Nanobody mutants against holo-[acyl-carrier-protein] synthase

The target was holo-[acyl-carrier-protein] synthase from an Armatimonadota bacterium.

Target sequence: MVDGIGTDIIEIARVAAAIQRTRRFLPRVFTEAEVAYCQARGRPYQHYAGRFAAKEAVIKALGRAVPWRDIEILNDERGRPYCTLHGRASEIAAGRRFLISISHCELYSTATAVALVDEPAME

Starting nanobody, numbered sequentially along its chain: QVQLVESGGGLVQAGGSLRLSCAASGFTEDILIMAWYRQAPGKEREWVAAIDVEEGSIKYADSVKGRFTISRDNAKNTVYLQMNSLKPEDTAVYYCYVYDSGMYWGQGTQVTVSA

Modelled complex:
């Protein structure tokens, strides 16, 4: 059952500028694993912007503010993005699962997040 | 000129220990994060351990918690990785990572753990 939906769009240049000009932005927003992924790509800032948009989308689908690093966006072996929640975000999510999708063009990254809850089992 | 010089890699039997070091020089801004990453053949690079130099917090990947210890020598801008109880799956090229608003990577040092 869908319990929430969120979307976000952001200019890639804004995320790049934040990383380059605000020394705490990168470690505040991105996990070490996300840095490894993005830096291995041919256009790292495109992928940073995609992850930032995805985290914003998850926050909107969840409906509550949580630390950026509590929302970790990684890719599976087929290259599909997936979301793992940690710490406070995991507690607030209370067993919800999130599906995410990320898209880019030359100037923008966008993401959608869908929150899912399982129906209780009948006894 | 920014330089990261890694050392301490090598061949060791399972259960053994190695200590990696990375000397950082040429930075004009204060270093904020020092970390270790690793890359096994055919796999993507993964983080291992990180230290926030300013706040003093330390984090480890789950696969190495309790076995590896990251530390630093503030006077020398050197970060260390003490690797104990090594397993064959720890075999990888280990990279030093330093962040000061720019992102810098070392050349890597090979660690090989034989069964």
């Amino acid at each position: 059952m869908v319990d929430g939906i969120g979307t976000d769009i952001i200019e890639i240049a804004r995320v790049a500028a934040a990383i380059q000009r605000t020394r705490r932005f990168l470690p505040r927003v991105f996990t070490e694993a996300e840095v490894a992924y993005c830096q291995a790509r041919g256009r790292p800032y495109q992928h940073y912007a995609g992850r930032f948009a995805a985290k914003e989308a998850v926050i909107k689908a969840l409906g509550r503010a949580v630390p950026w690093r509590d929302i970790e966006i990684l890719n599976d072996e087929r290259g599909r993005p997936y979301c793992t929640l940690h710490g406070r975000a995991s507690e607030i999510a209370a067993g919800r699962r999130f599906l995410i999708s990320i898209s880019h063009c030359e100037l923008y990254s966008t993401a959608t997040a869908v929150a899912l809850v399982d129906e209780p089992a009948m006894e | 000129q920014v330089q990261l010089v890694e050392s301490g890699g090598g061949l060791v039997q399972a259960g053994g220990s190695l200590r990696l070091s990375c000397a950082a020089s040429g930075f004009t801004e204060d270093i904020l994060i020092m970390a270790w990453y690793r890359q096994a053949p055919g796999k993507e690079r993964e983080w291992v351990a990180a230290i926030d130099v300013e706040e003093g917090s330390i984090k480890y990947a789950d696969s190495v918690k309790g076995r590896f210890t990251i530390s630093r020598d503030n006077a020398k801008n050197t970060v260390y990785l003490q690797m104990n109880s090594l397993k064959p799956e720890d075999t990888a090229v280990y990279y030093c990572y330093v962040y000061d608003s720019g992102m810098y990577w070392g050349q890597g040092t090979q660690v090989t753990v034989s069964a």

All structures were computed, and effects on binding were inferred from how their interfaces scored rather than measured.

The first mutant carried Ser101Glu in the binder's CDR3, where the serine grazed target Ile19 and Arg23. Predicted affinity fell. The complex could not be modelled reliably, so the cause was uncertain, but a longer side chain may have fitted poorly despite the positive charge nearby.

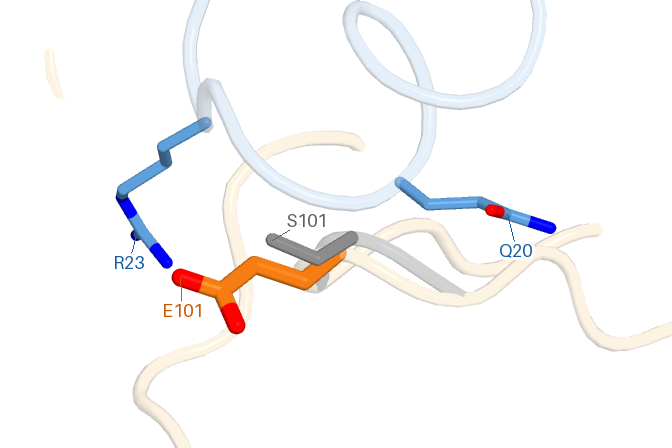
Ser101Glu near target Gln20 and Arg23, with the old side chain gray, the new one orange and target residues blue. Dashes in these pictures mark polar contacts in a single prediction; the text goes by what most predictions agree on, which may be fewer bonds.

Glu54Pro, in CDR2, replaced a glutamate that formed salt bridges with target Arg23 and Arg24. The change was predicted to be damaging. No dependable pose emerged; proline removes the charge and restricts the backbone, and either could have mattered.

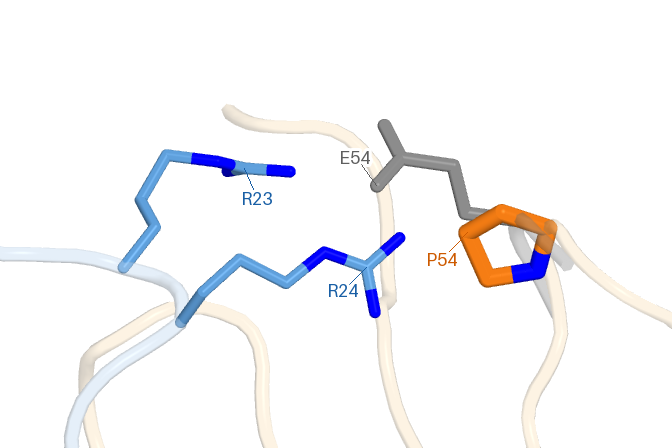
Glu54Pro with target Arg23 and Arg24.

Asp52Tyr changed another CDR2 acid, this one paired with target Arg24. It was predicted to strengthen binding and became the running best. The tyrosine lay against target Glu32 and Arg69 and hydrogen-bonded to both. Covering this patch apparently outweighed losing the aspartate's salt bridge and two others, from binder Glu54 to target Arg23 and from binder Glu55 to target Arg24.

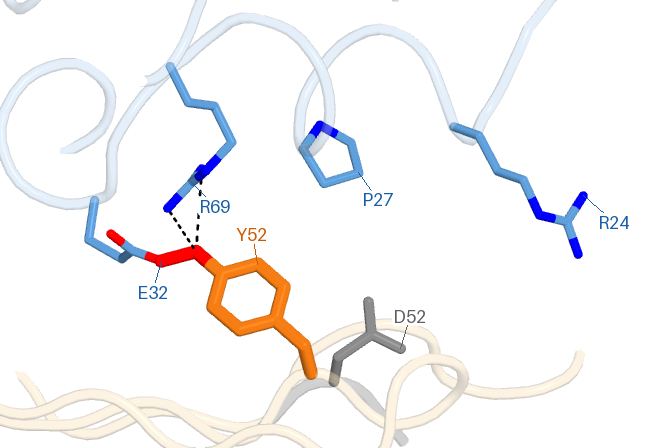
Asp52Tyr among target Arg24, Pro27, Glu32 and Arg69.

Tyr52Leu then exchanged that ring, with its bonds to target Glu32 and Arg69, for a smaller aliphatic group. Predicted affinity rose again, and Leu52 was carried forward. The leucine rested against target Arg69, binder Glu54 settled against target Arg24, and binder Lys59 no longer sat close to the like charge of Arg69. Nonpolar contact at position 52 therefore seemed more useful than hydrogen bonds.

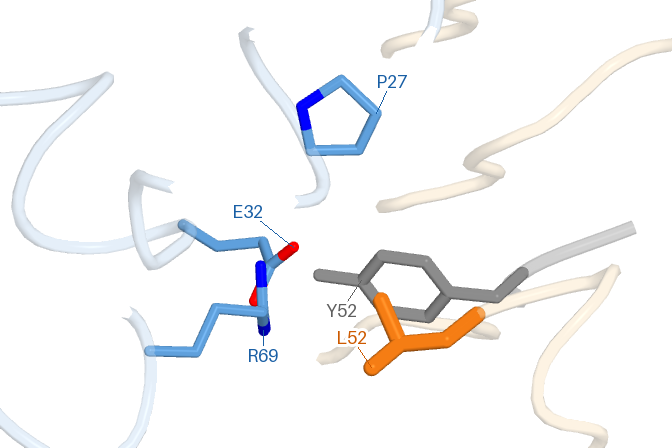
Tyr52Leu beside target Pro27, Glu32 and Arg69.

Ile58His and Met103Asn were made together. Ile58 in CDR2 had no consistent partner, while Met103 in CDR3 touched target Leu26, Gln39 and Tyr48. The mutant was far inferior by the score and gave no trustworthy pose. Loss of the methionine's contacts was a plausible cause, but the two changes could not be separated.

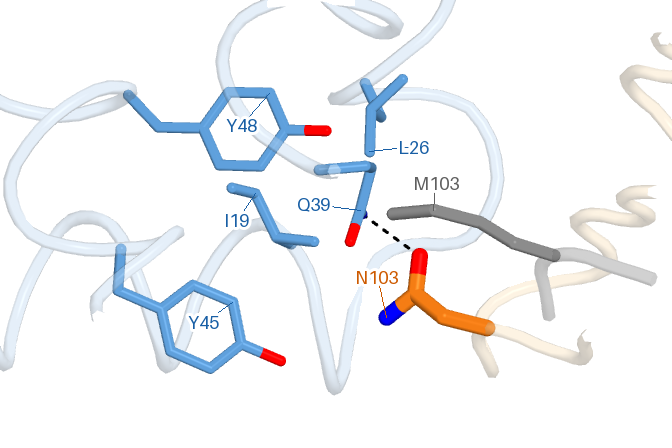
Met103Asn with target Ile19, Leu26, Gln39, Tyr45 and Tyr48.

Another mutant combined Ala50Ser and Asp100Glu. Ala50 in CDR2 sat against target Glu32, and Asp100 in CDR3 made a backbone hydrogen bond to target Arg23. The pair was predicted to be advantageous, and both entered the running best. Ser50 added a hydrogen bond to Glu32, and Glu100 kept the backbone bond. Binder Ile33 also reached target Glu32, while binder Glu54 and Met103 lost their packing with target Arg24 and Leu26, respectively. This mutant alone could not assign the credit.

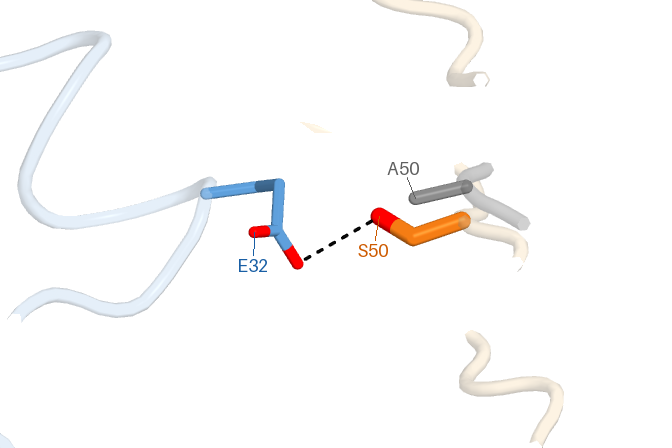
Ala50Ser next to target Glu32.

Met103Asn was next made alone, removing a methionine that now leaned on target Gln39. Predicted affinity fell sharply. The asparagine only brushed target Val35, Gln39 and Tyr48, suggesting that a short, polar side chain could not fill the space that methionine occupied.

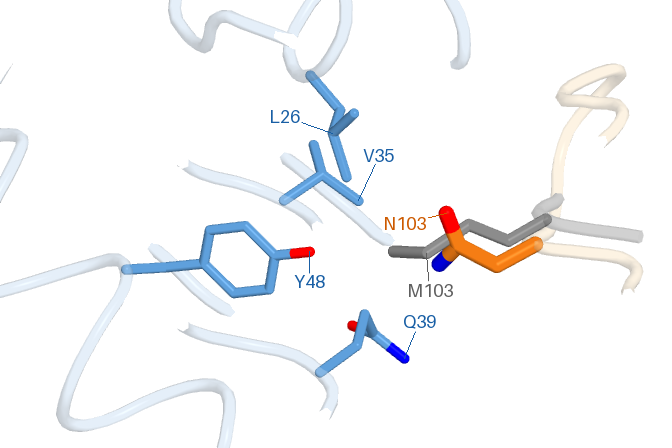
Met103Asn with target Leu26, Val35, Gln39 and Tyr48.

Glu100Asp shortened the residue whose backbone bonded to target Arg23, restoring the original aspartate. This was predicted to weaken binding. The backbone bond persisted, so the contacts did not explain the preference for glutamate.

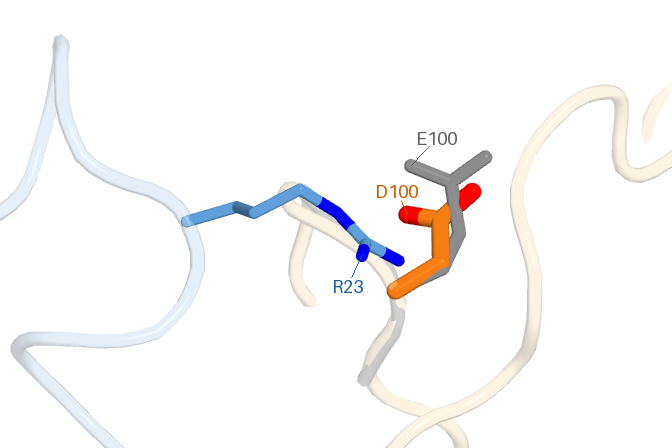
Glu100Asp near target Arg23.

In CDR1, Leu32Phe enlarged a side chain nestled against target Arg23 and Arg24. The change was predicted to be severely damaging. The binder could not be placed with confidence; perhaps the rigid ring did not fit where leucine had.

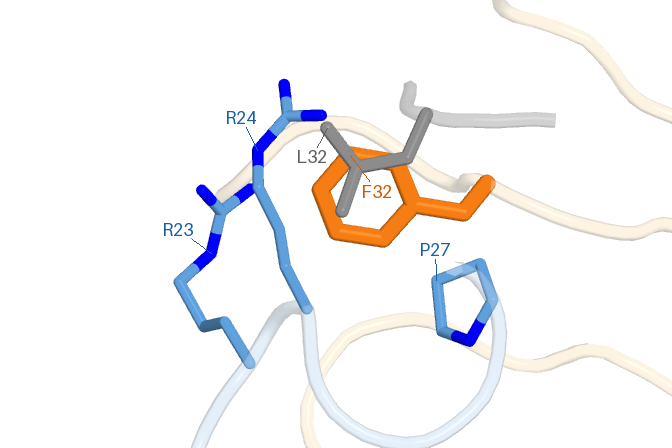
Leu32Phe with target Arg23, Arg24 and Pro27.

Ser50Ala was paired with Met103Asn, changing the serine bonded to target Glu32 and the methionine against target Gln39. By the score, this mutant was far inferior. Ala50 still touched Glu32 and Asn103 hydrogen-bonded to Gln39, but the pose shifted. Binder Ile33 and Tyr37 lost target Glu32, binder Tyr37 and Trp47 made new contacts with target Ala36, and binder Glu55 paired with target Arg69. The new contacts apparently did not make up for the lost ones, and Met103Asn had already scored poorly alone.

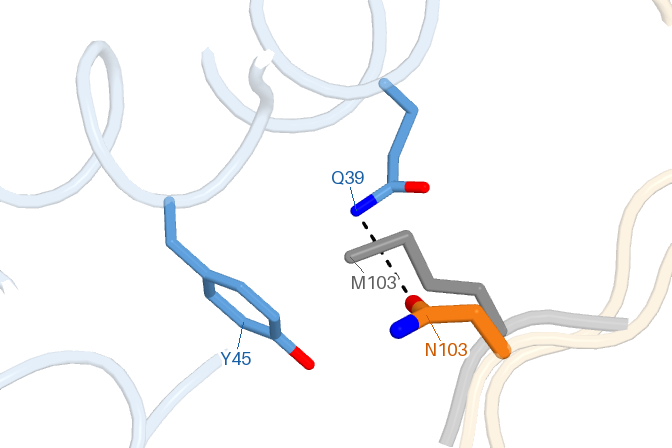
Met103Asn near target Gln39 and Tyr45, with the old binder laid onto the new pose.

Ser101Tyr put a ring in place of the serine, which by now rested against target Arg23. Predicted affinity fell. The tyrosine kept that contact and added a hydrogen bond to the backbone of target Arg21, so the contacts offered no explanation. Together with the glutamate result, it suggested a preference for a small residue.

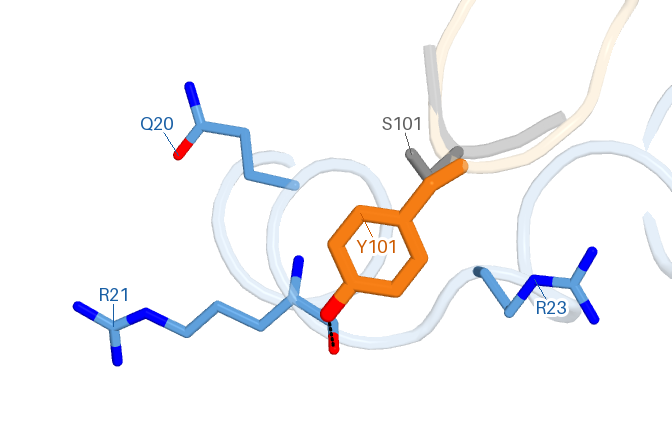
Ser101Tyr with target Gln20, Arg21 and Arg23.

Ser50Ala and Leu52Asp restored two starting residues, replacing the serine bonded to target Glu32 and the leucine against target Arg69. The pair was predicted to weaken binding greatly. Asp52 regained its salt bridge to target Arg24, but Ala50 hardly reached Glu32, and binder Lys59 again approached Arg69. Binder Ile33 lost target Glu32, and binder Glu100 and Ser101 lost target Arg23, although binder Met103 and Trp105 gained target Leu26 and Gln39, respectively. Given the earlier results at position 52, losing leucine was the likelier cause.

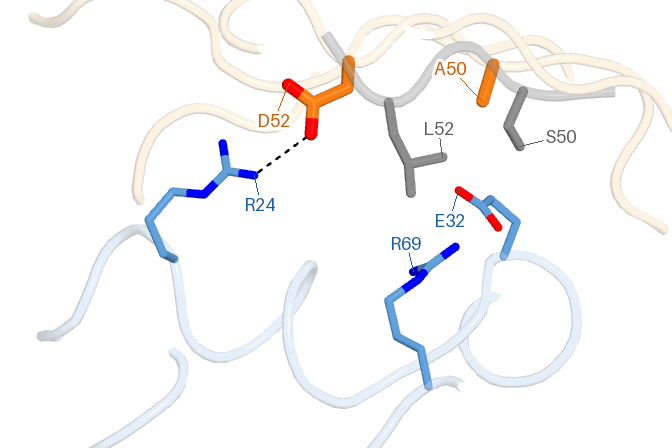
Leu52Asp and Ser50Ala with target Arg24, Glu32 and Arg69.

Ser50Ala alone removed the hydroxyl bonded to target Glu32. It was predicted to be tolerated, scoring about level with the running best, which kept Ser50. Alanine still touched Glu32, so the hydrogen bond seemed to add little. This pointed to Asp100Glu as the main source of the earlier paired gain, and to Leu52Asp as the main source of the preceding loss.

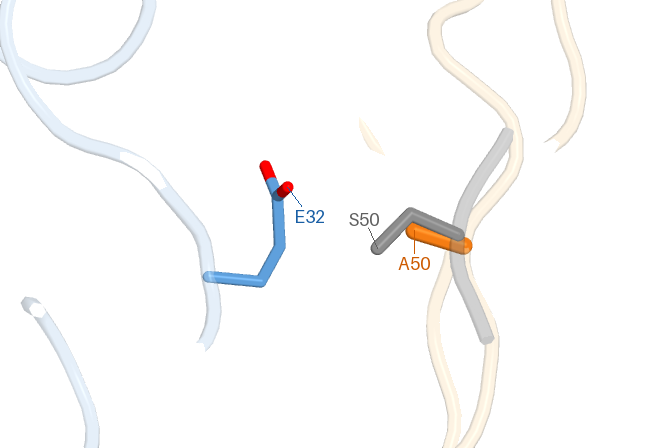
Ser50Ala next to target Glu32.

Tyr97Phe took the hydroxyl from a CDR3 residue in only faint contact with target Val35. Predicted affinity dropped steeply. Phenylalanine touched Val35 just as lightly, and binder Met103 regained target Leu26. These contacts did not account for the loss; the hydroxyl may have helped to organize the binder itself.

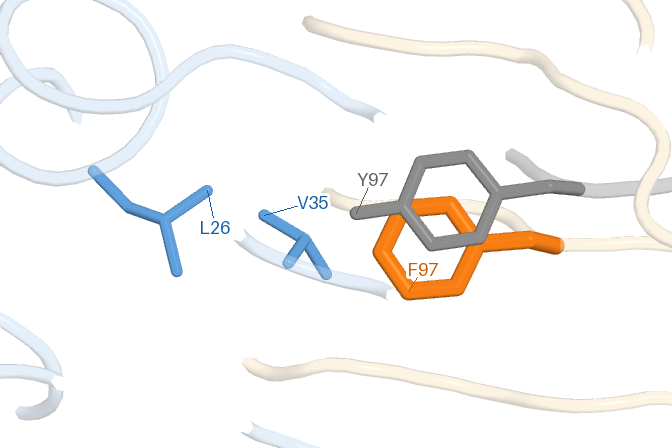
Tyr97Phe near target Leu26 and Val35.

Glu100Asp and Met103Asn together altered the residues that met target Arg23 through the backbone and target Gln39 through the side chain. The combination was predicted to be very damaging. It yielded no reliable structure to interpret, but each change had also been unfavorable alone.

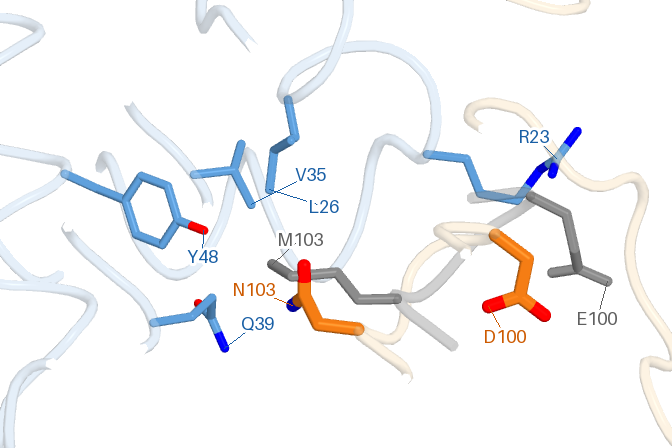
Met103Asn and Glu100Asp with target Arg23, Leu26, Val35, Gln39 and Tyr48.

Ser50Asn placed an amide where the serine touched and hydrogen-bonded to target Glu32. The mutant was much inferior by the score. Asparagine kept both interactions, so no lost contact explained this. Since alanine and serine had scored alike, its greater size was the likely problem.

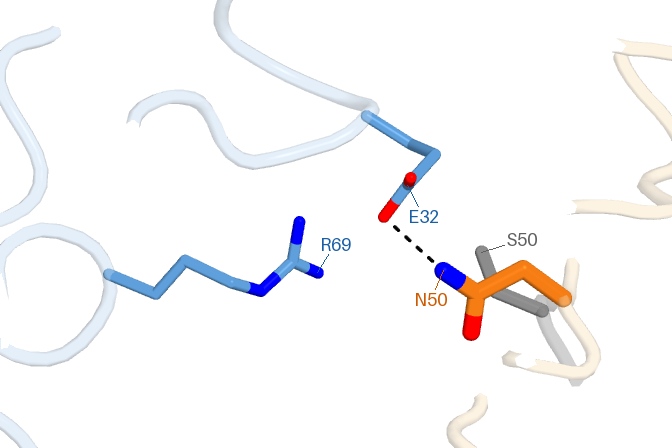
Ser50Asn with target Glu32 and Arg69.

Ile58His and Met103Asn were combined again, now on the running best with Ser50 and Glu100. Ile58 still lacked a regular partner, and Met103 lay against target Gln39. Predicted affinity fell a long way, and the pose was again uncertain. Met103Asn alone had caused a large drop, so the histidine's effect remained unknown.

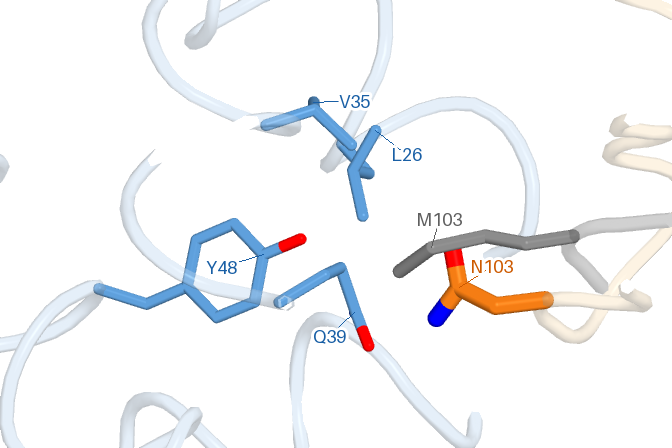
Met103Asn among target Leu26, Val35, Gln39 and Tyr48.

Asp30Asn and Leu32Ser changed CDR1, where the backbone of Asp30 bonded to target Arg23 and Leu32 lay against target Arg23 and Arg24. They were predicted to weaken binding markedly. No credible pose was found. Serine would offer the arginines much less nonpolar surface, though a contribution from the lost charge at position 30 could not be excluded.

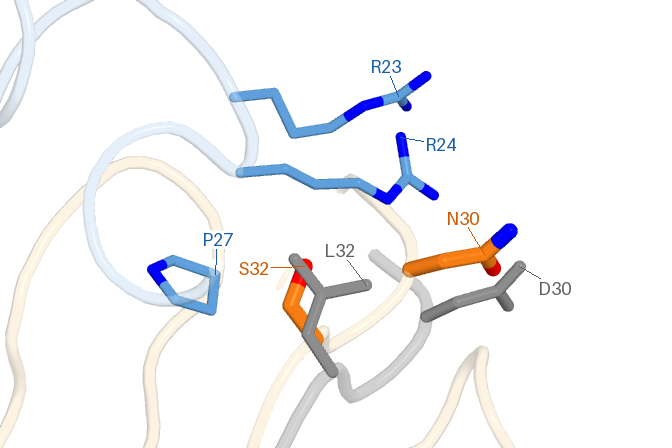
Leu32Ser and Asp30Asn with target Arg23, Arg24 and Pro27.

The best design overall carried Ala50Ser, Asp52Leu and Asp100Glu. It was far superior to the starting nanobody by the score, and its interface was predicted with confidence.

Final sequence: QVQLVESGGGLVQAGGSLRLSCAASGFTEDILIMAWYRQAPGKEREWVASILVEEGSIKYADSVKGRFTISRDNAKNTVYLQMNSLKPEDTAVYYCYVYESGMYWGQGTQVTVSA

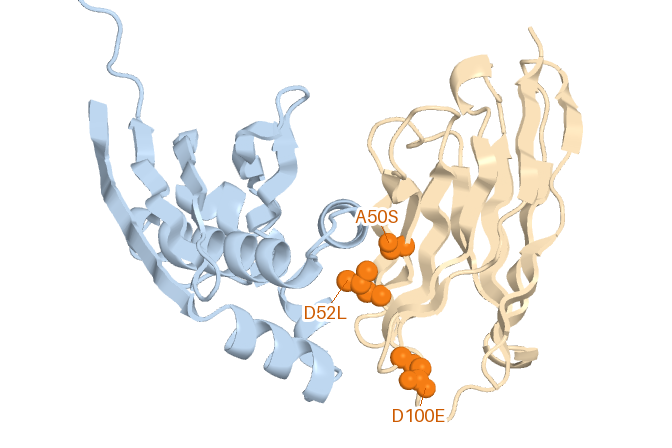
The final complex, with the target pale blue, the binder pale orange and the side chains that differ from the start as orange spheres.

The predictions favored a binder that met this target's arginines with nonpolar contact as well as charge. Leucine suited binder position 32, against target Arg23 and Arg24, and position 52, against target Arg69, where it outscored both tyrosine and a salt-bridging aspartate. Binder Glu54 supplied a salt bridge to target Arg24, and framework Glu44 supplied one to target Arg41. Target Arg23, in a loop, also took backbone hydrogen bonds involving binder Asp30, Tyr99 and Glu100, with glutamate preferred to aspartate at 100.

On the target's helices, the predictions favored a small residue, serine or alanine, at binder position 50 against target Glu32, and methionine at 103 against target Gln39. Binder Ile33, Tyr37, Trp47 and Tyr99, which were never varied, covered target Leu26, Pro27, Glu32, Ala33 and Ala36. Tyrosine at binder position 97 and serine at 101 were also preferred, despite modest contacts. The predictions disfavored enlarging binder positions 32 or 101, asparagine at 50 or 103, proline at 54 and phenylalanine at 97, and an added hydrogen bond or salt bridge was no guarantee of higher predicted affinity.